User: How can a nanobody grip a surface where greasy helical side chains lie among arginines, a lysine and proline-bearing loops? That is the problem at this site on a Clp R domain-containing protein from Actinomycetes.

The target sequence: MLVLDRLIAKSPFAVVVTAALEESRRRGDRRLGTEHLLLGLLHDPDSALALGIGLAEARAALDRLDRAALAALGIEVEGLRPAEVPARRGKLTLGAFTSGARAVVNEAIGGTPRPRDPAQLLRVLVKLSPPDPAADLLAELGVDREAVHRWLDSRT

The starting nanobody: QVQLQESGGGLVQAGGSLRLSCKASGILFFLSDMTWYRQAPGKERELVALIDIYGDTATVDSVKGRFTISRDNVQNTVYLEMNNLKPEDTAVYYCNADDEIRGKSYWGQGTQVTVSS

A model of the two together, with the target as the first chain:
């Protein structure tokens, strides 16, 4: 029995997506979105280097975006007591993933039931455009998307 | 090709224990919600226990404290540990996988559990 066999059996792709699940739980979010996939991806050292950002930095940026979104809604909800604020819409789909996050993961895995490389996820995430939550997070963090694409291309 | 293969069923006396296994292949197991169902003769299939992709579990009241669901995402296997079995637990037990990414549901062929008085 080899340690290497254990490491190969535990896919780095699966580790990153599992970390995204834990990031959504840590935040108390009801569903896993593309923003959590990005946070999960930052648990992979190569992906973090490619993006040029750290996990703590990204968590703080997401908190800033959430506060900004609530502040924008505050104009509409400032006349309401906290207990009277309408609940956010619950999930419209079955399961834990938003439709955007499901689409991202589905594209990243392609036809394989055991994807291995987190770069597959990174490639899909950096193509997203605002108002996608991951795209907004990348913009808030000042990520150089062209540099990320060059990094991904150099891995052929 | 998706396959769910249940095992571990059999004949056991009341008060006994069994451990059911369901090994999955051809799916993204760690991103699937896993559920055990059972169907007694002449009855509709009923949910027994579930474990989601976060690892959170739920069990129906009739088996609470006696049955425990768990999962091993390395071995792509979900388990149902059944203790203090009663004749009322006699049924065919089915494994179900809900693939969160592709939105598809899969069923195993079932394993018979028979609890004698």
């Amino acid at each position: 029995m080899l340690v290497l066999d254990r490491l190969i059996a535990k896919s780095p792709f699966a580790v990153v997506v599992t970390a995204a699940l834990e990031e959504s739980r840590r935040r108390g979010d009801r569903r896993l979105g593309t923003e959590h996939l990005l946070l999960g991806l930052l648990h992979d050292p190569d992906s973090a280097l490619a993006l040029g950002i750290g996990l703590a930095e990204a968590r703080a940026a997401l908190d800033r975006l959430d506060r900004a979104a609530l502040a924008a809604l505050g104009i509409e909800v400032e006349g309401l007591r906290p207990a009277e604020v309408p609940a956010r819409r619950g999930k419209l789909t079955l399961g834990a993933f938003t439709s955007g996050a499901r689409a991202v993961v589905n594209e990243a895995i392609g036809g394989t039931p055991r994807p291995r490389d987190p770069a597959q996820l990174l490639r899909v995430l950096v193509k997203l455009s605002p108002p996608d939550p991951a795209a907004d997070l990348l913009a808030e963090l000042g990520v150089d998307r062209e540099a990320v694409h060059r990094w991904l291309d150099s891995r052929t | 090709q998706v396959q769910l293969q249940e095992s571990g069923g059999g004949l056991v006396q009341a008060g006994g224990s069994l451990r059911l296994s369901c090994k999955a292949s051809g799916i993204l197991f760690f991103l699937s919600d896993m559920t055990w169902y059972r169907q007694a003769p002449g009855k509709e299939r009923e949910l027994v226990a579930l474990i989601d992709i976060y690892g959170d579990t739920a069990t129906v009241d009739s088996v609470k404290g006696r049955f425990t669901i768990s999962r091993d995402n390395v071995q792509n296997t979900v388990y149902l540990e059944m203790n203090n079995l009663k004749p009322e637990d006699t049924a065919v037990y089915y494994c179900n996988a809900d693939d969160e990414i592709r939105g598809k549901s899969y069923w195993g062929q079932g394993t018979q559990v028979t609890v004698s008085s």

Advisor: It must cover nonpolar surface without stranding charged groups. All structures and binding outcomes here are predicted, not measured. Numbering runs sequentially along each chain, with no antibody scheme, and each mutant is made from and compared with the template, the best design so far.

User: What does G26W do in the binder's CDR1?

Advisor: G26 only grazes target P113. The mutant is disfavored by the calculation and has no reliable pose. The loop may need glycine's flexibility or small size.

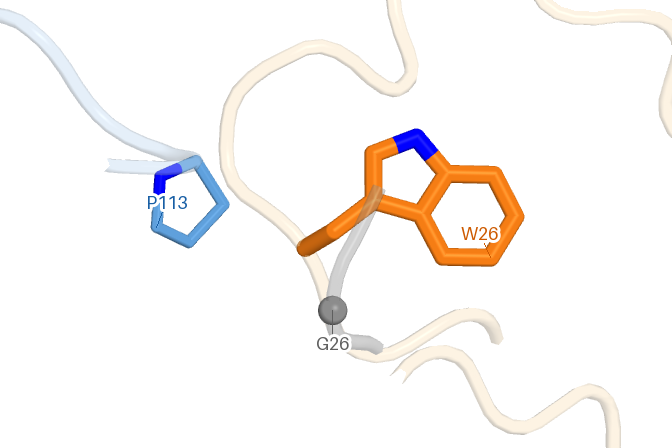
G26W beside target P113, overlaid on the template's pose, with the old residue gray, the new orange and the target blue. Throughout, dashed lines are the polar contacts of just the one model drawn; the text follows the consensus of the predictions, so the two can differ.

User: And L28Y?

Advisor: L28 rests against target I109, P113 and P115. Tyrosine is predicted to diminish binding. No dependable placement emerges, perhaps because the ring is too bulky.

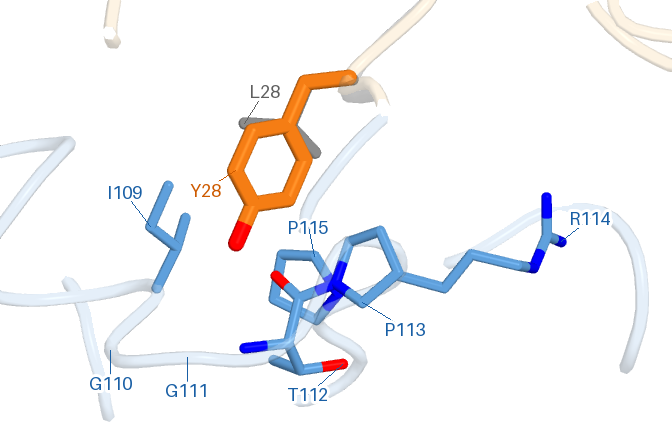
L28Y overlaid on the template's pose, with target I109 through P115.

User: What about L31S?

Advisor: L31 packs against target V17 and F97. Serine comes out far behind in the prediction, with no convincing pose. A small hydroxyl side chain probably cannot cover this hydrophobic patch.

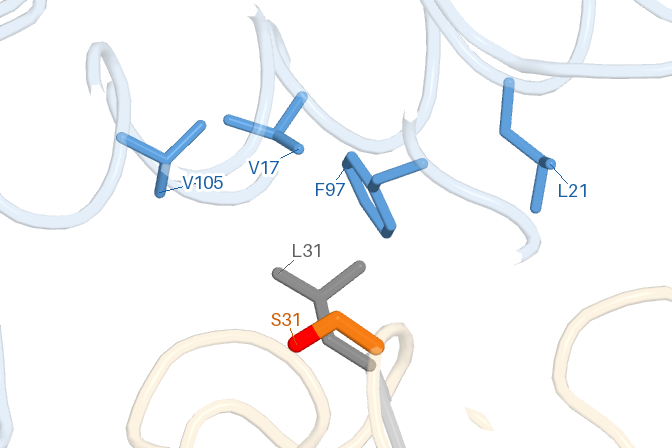
L31S with target V17, L21, F97 and V105.

User: How does A58Y fare in CDR2?

Advisor: A58 has no consistent target partner. The replacement is predicted to boost binding and enters the template. Y58 reaches target R89, while binder Y37 and N96 engage target K91 and binder D56 meets target A87. The larger side chain seems to extend the interface along this loop.

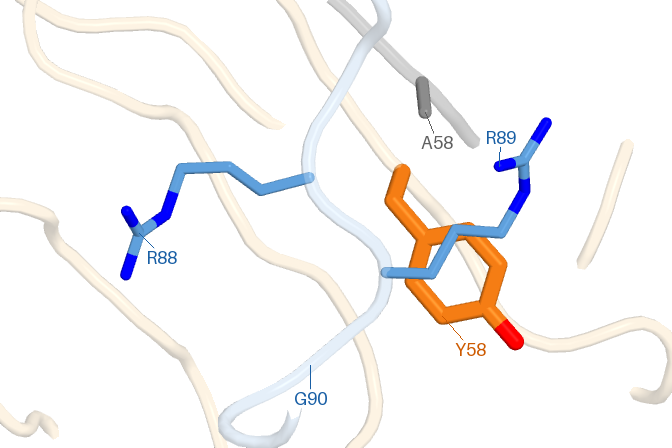
A58Y with target R88, R89 and G90.

User: And I101V in CDR3?

Advisor: I101 lies against target F97, V105 and N106. Predicted binding is essentially unchanged, so isoleucine stays. Valine keeps those partners, which may explain the tie.

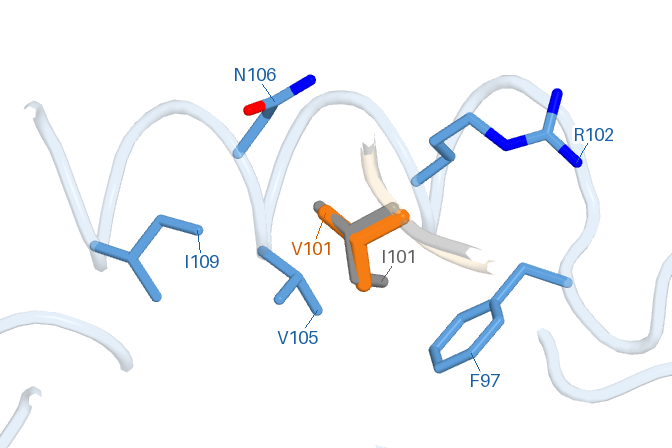
I101V with target F97, V105 and N106.

User: What happens with E100Q?

Advisor: E100 forms a salt bridge with target R88, touches F97, and makes hydrogen bonds involving backbone with target A96 and R102. Glutamine is favored by the calculation and is carried forward. It keeps the F97 and R102 contacts but loses the others, while binder I101 gains a backbone hydrogen bond to target R102. Shedding the charge may let the loop settle better.

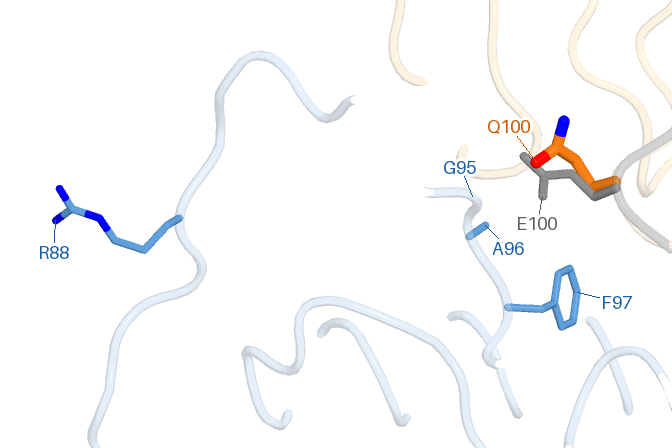
E100Q with target R88, A96 and F97.

User: What about T57I?

Advisor: T57 makes no lasting contact with the target. The mutant comes out level in the prediction and is not kept. Isoleucine finds no steady partner either.

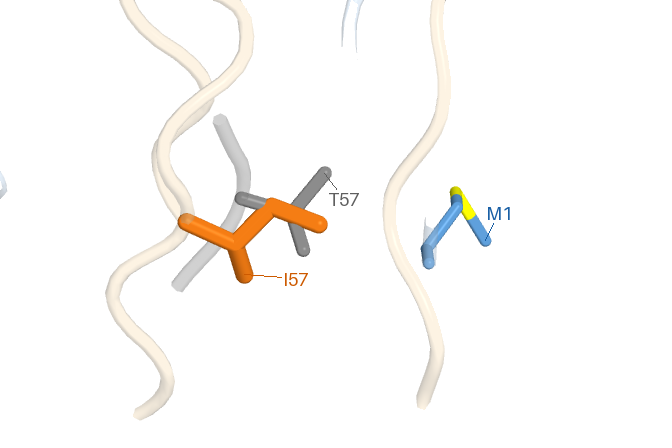
T57I with target M1.

User: And I101V on the template carrying Q100?

Advisor: I101 touches target F97, V105 and N106, now with the backbone bond to target R102. This time valine is predicted to destabilize the complex. The partners persist but the pose shifts, suggesting that the cost of a missing methyl group depends on the neighboring residue.

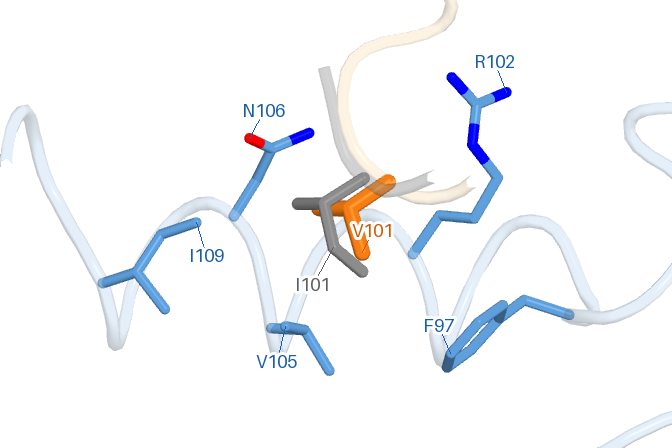
I101V with target F97, R102, V105 and N106.

User: What does D56L do?

Advisor: D56 forms a salt bridge with target R25. The replacement is predicted to impair binding. Leucine merely brushes target R89, and the lost charge pair is the likely cause.

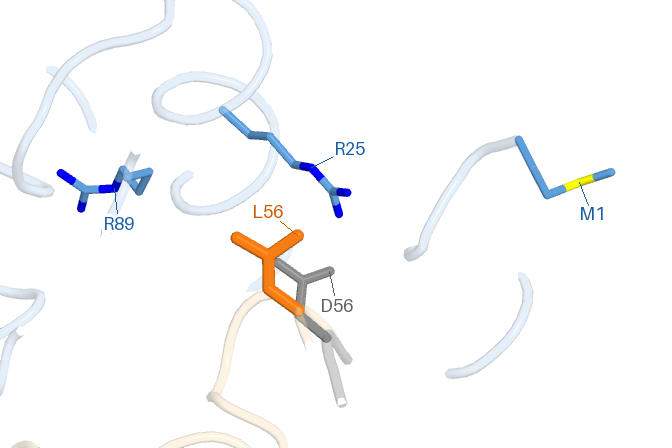
D56L with target R25 and R89.

User: And Y54Q?

Advisor: Y54 leans on target L21 and R25. Glutamine comes out behind in the prediction. A backbone hydrogen bond to R25 and a new contact between binder L50 and target L92 apparently cannot replace the ring's broad packing surface.

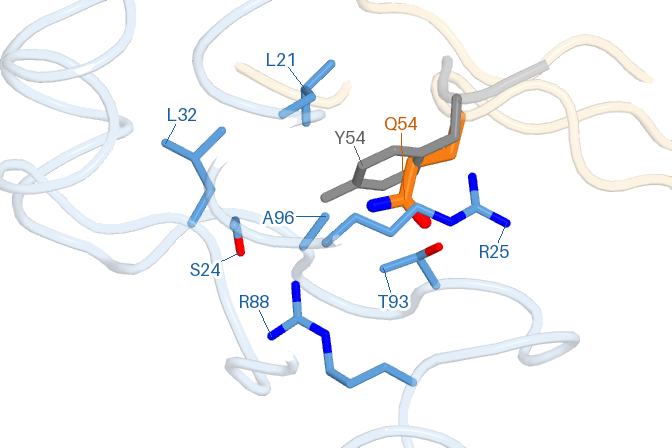
Y54Q with target L21, S24 and R25.

User: How about the binder's R102Y?

Advisor: This arginine hydrogen-bonds to target N106 and lies against I109. The mutant is disfavored by the calculation. Tyrosine only packs against N106, although binder L28 picks up target I109. A rigid ring may be unable to mimic arginine's flexible reach.

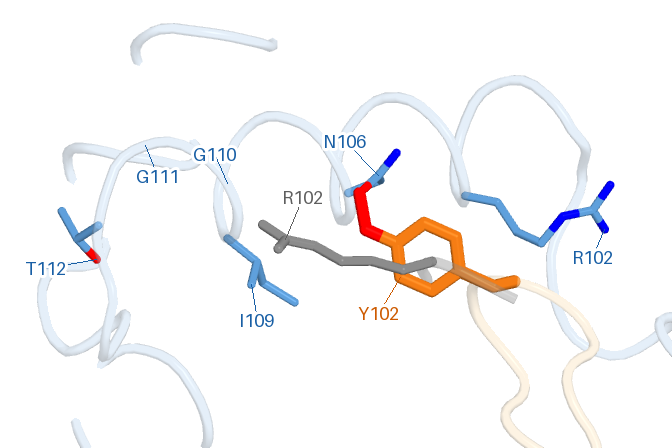
Binder R102Y with target N106, I109 and G110.

User: What about L31Q?

Advisor: L31 covers target V17 and F97. Glutamine is predicted to diminish binding sharply, and no trustworthy pose results. Since serine fares similarly, lost hydrophobicity is a likelier cause than size alone.

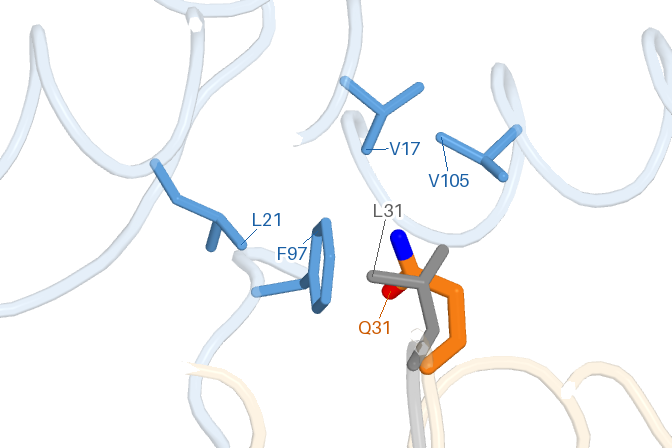
L31Q overlaid on the template's pose, with target V17 and F97.

User: And I27W?

Advisor: I27 just skims target P113. Tryptophan is predicted to destabilize the complex greatly. It lies along target P113, R114 and P115, and binder D33 and D52 gain salt bridges to target R88, while binder R102 leaves target I109. These contacts do not explain so large a setback.

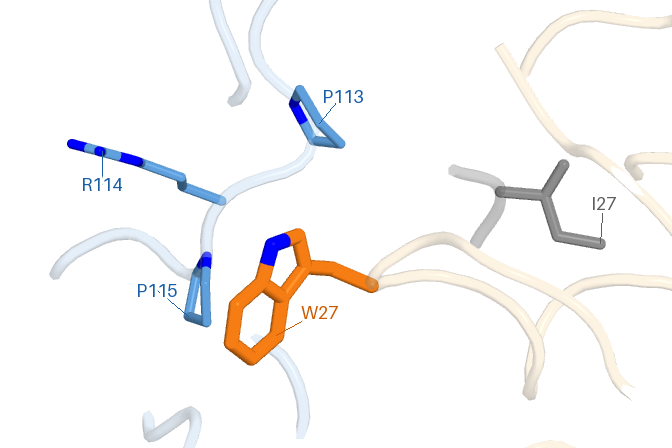
I27W with target P113, R114 and P115, the template overlaid on the mutant's pose.

User: What does I101L do?

Advisor: I101 sits on target F97, V105 and N106, with its backbone bond to target R102. Leucine is predicted to impair binding. The pose shifts, N106 packing is lost and the backbone bond moves to N106. Binder I53 also loses target F97, and binder R102 loses target I109. As the side chains are isomers, shape probably matters.

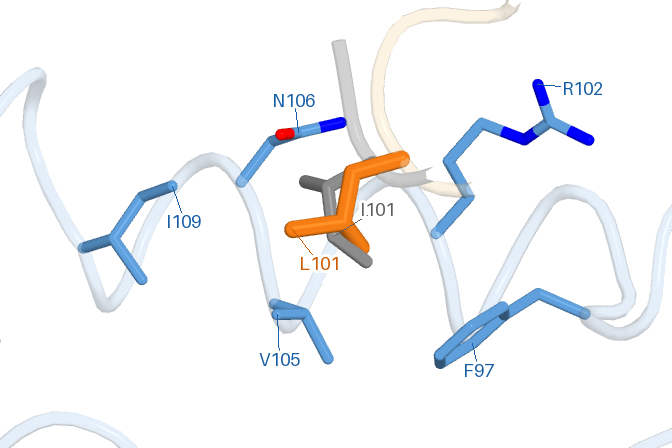
I101L with target F97, R102, V105 and N106.

User: And I101T?

Advisor: I101 starts with those same partners. Threonine is strongly disfavored by the calculation, leaving the pose uncertain. It is branched like valine, so its hydroxyl likely clashes with the largely nonpolar character of this patch.

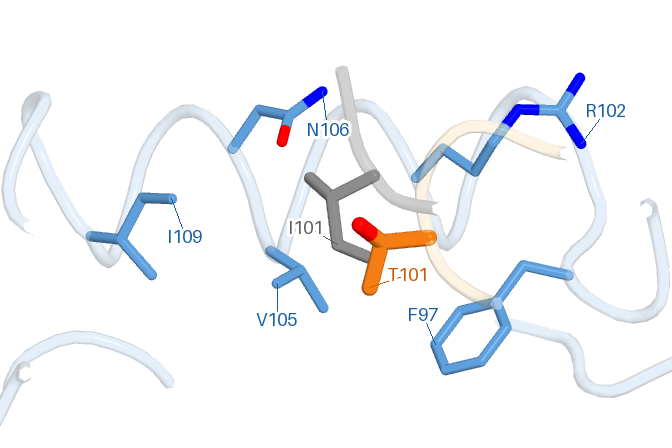
I101T with target F97, V105 and I109.

User: What about L28V?

Advisor: In this template, L28 touches only target P115. Valine is predicted to improve binding and is kept. It meets target I109, P113 and P115, while binder I101 takes over binder R102's contact with I109. Given the tyrosine result, a compact side chain seems to fit this corner better.

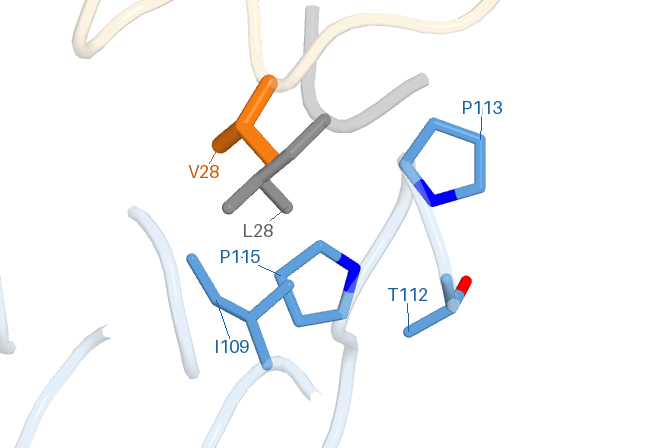
L28V with target I109, P113 and P115.

User: Which design is best overall?

Advisor: The one combining A58Y, E100Q and L28V comes out far ahead of the start in the prediction, with moderate confidence in its modelled interface.

Its sequence: QVQLQESGGGLVQAGGSLRLSCKASGIVFFLSDMTWYRQAPGKERELVALIDIYGDTYTVDSVKGRFTISRDNVQNTVYLEMNNLKPEDTAVYYCNADDQIRGKSYWGQGTQVTVSS

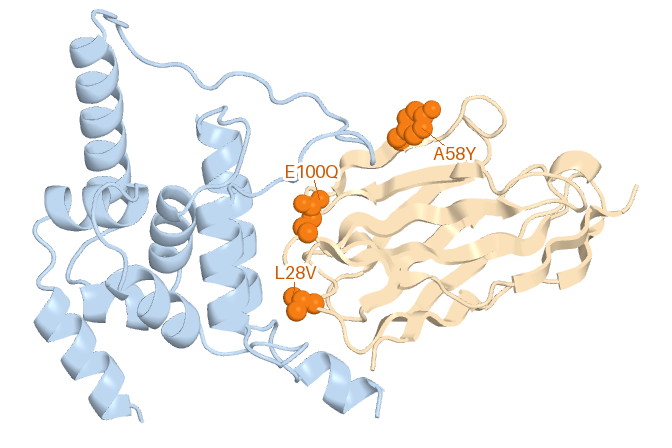
The final complex, target pale blue and binder pale orange, with the L28V, A58Y and E100Q side chains as orange spheres.

User: What does this target want from a binder?

Advisor: The predictions favor a hydrophobic center, with binder L31 on target V17 and F97, and binder I101 on target F97, V105 and I109. Binder F30 and I53 add packing, though no mutant tests them. Nearby, they favor compact valine at binder position 28 and neutral glutamine at 100.

At the rim, they favor aromatic Y54 and acidic D56 against target R25, arginine at binder position 102 bonding to target N106, and Y58 on the target's basic loop, where it meets R88 in the final model. Target K91 in that loop pairs with binder D98.

They disfavor polar replacements at binder positions 31 and 101, reshaping I101 once Q100 is present, removing the ring at 54 or the charge at 56, and placing bulky aromatics at 26, 27, 28 or 102.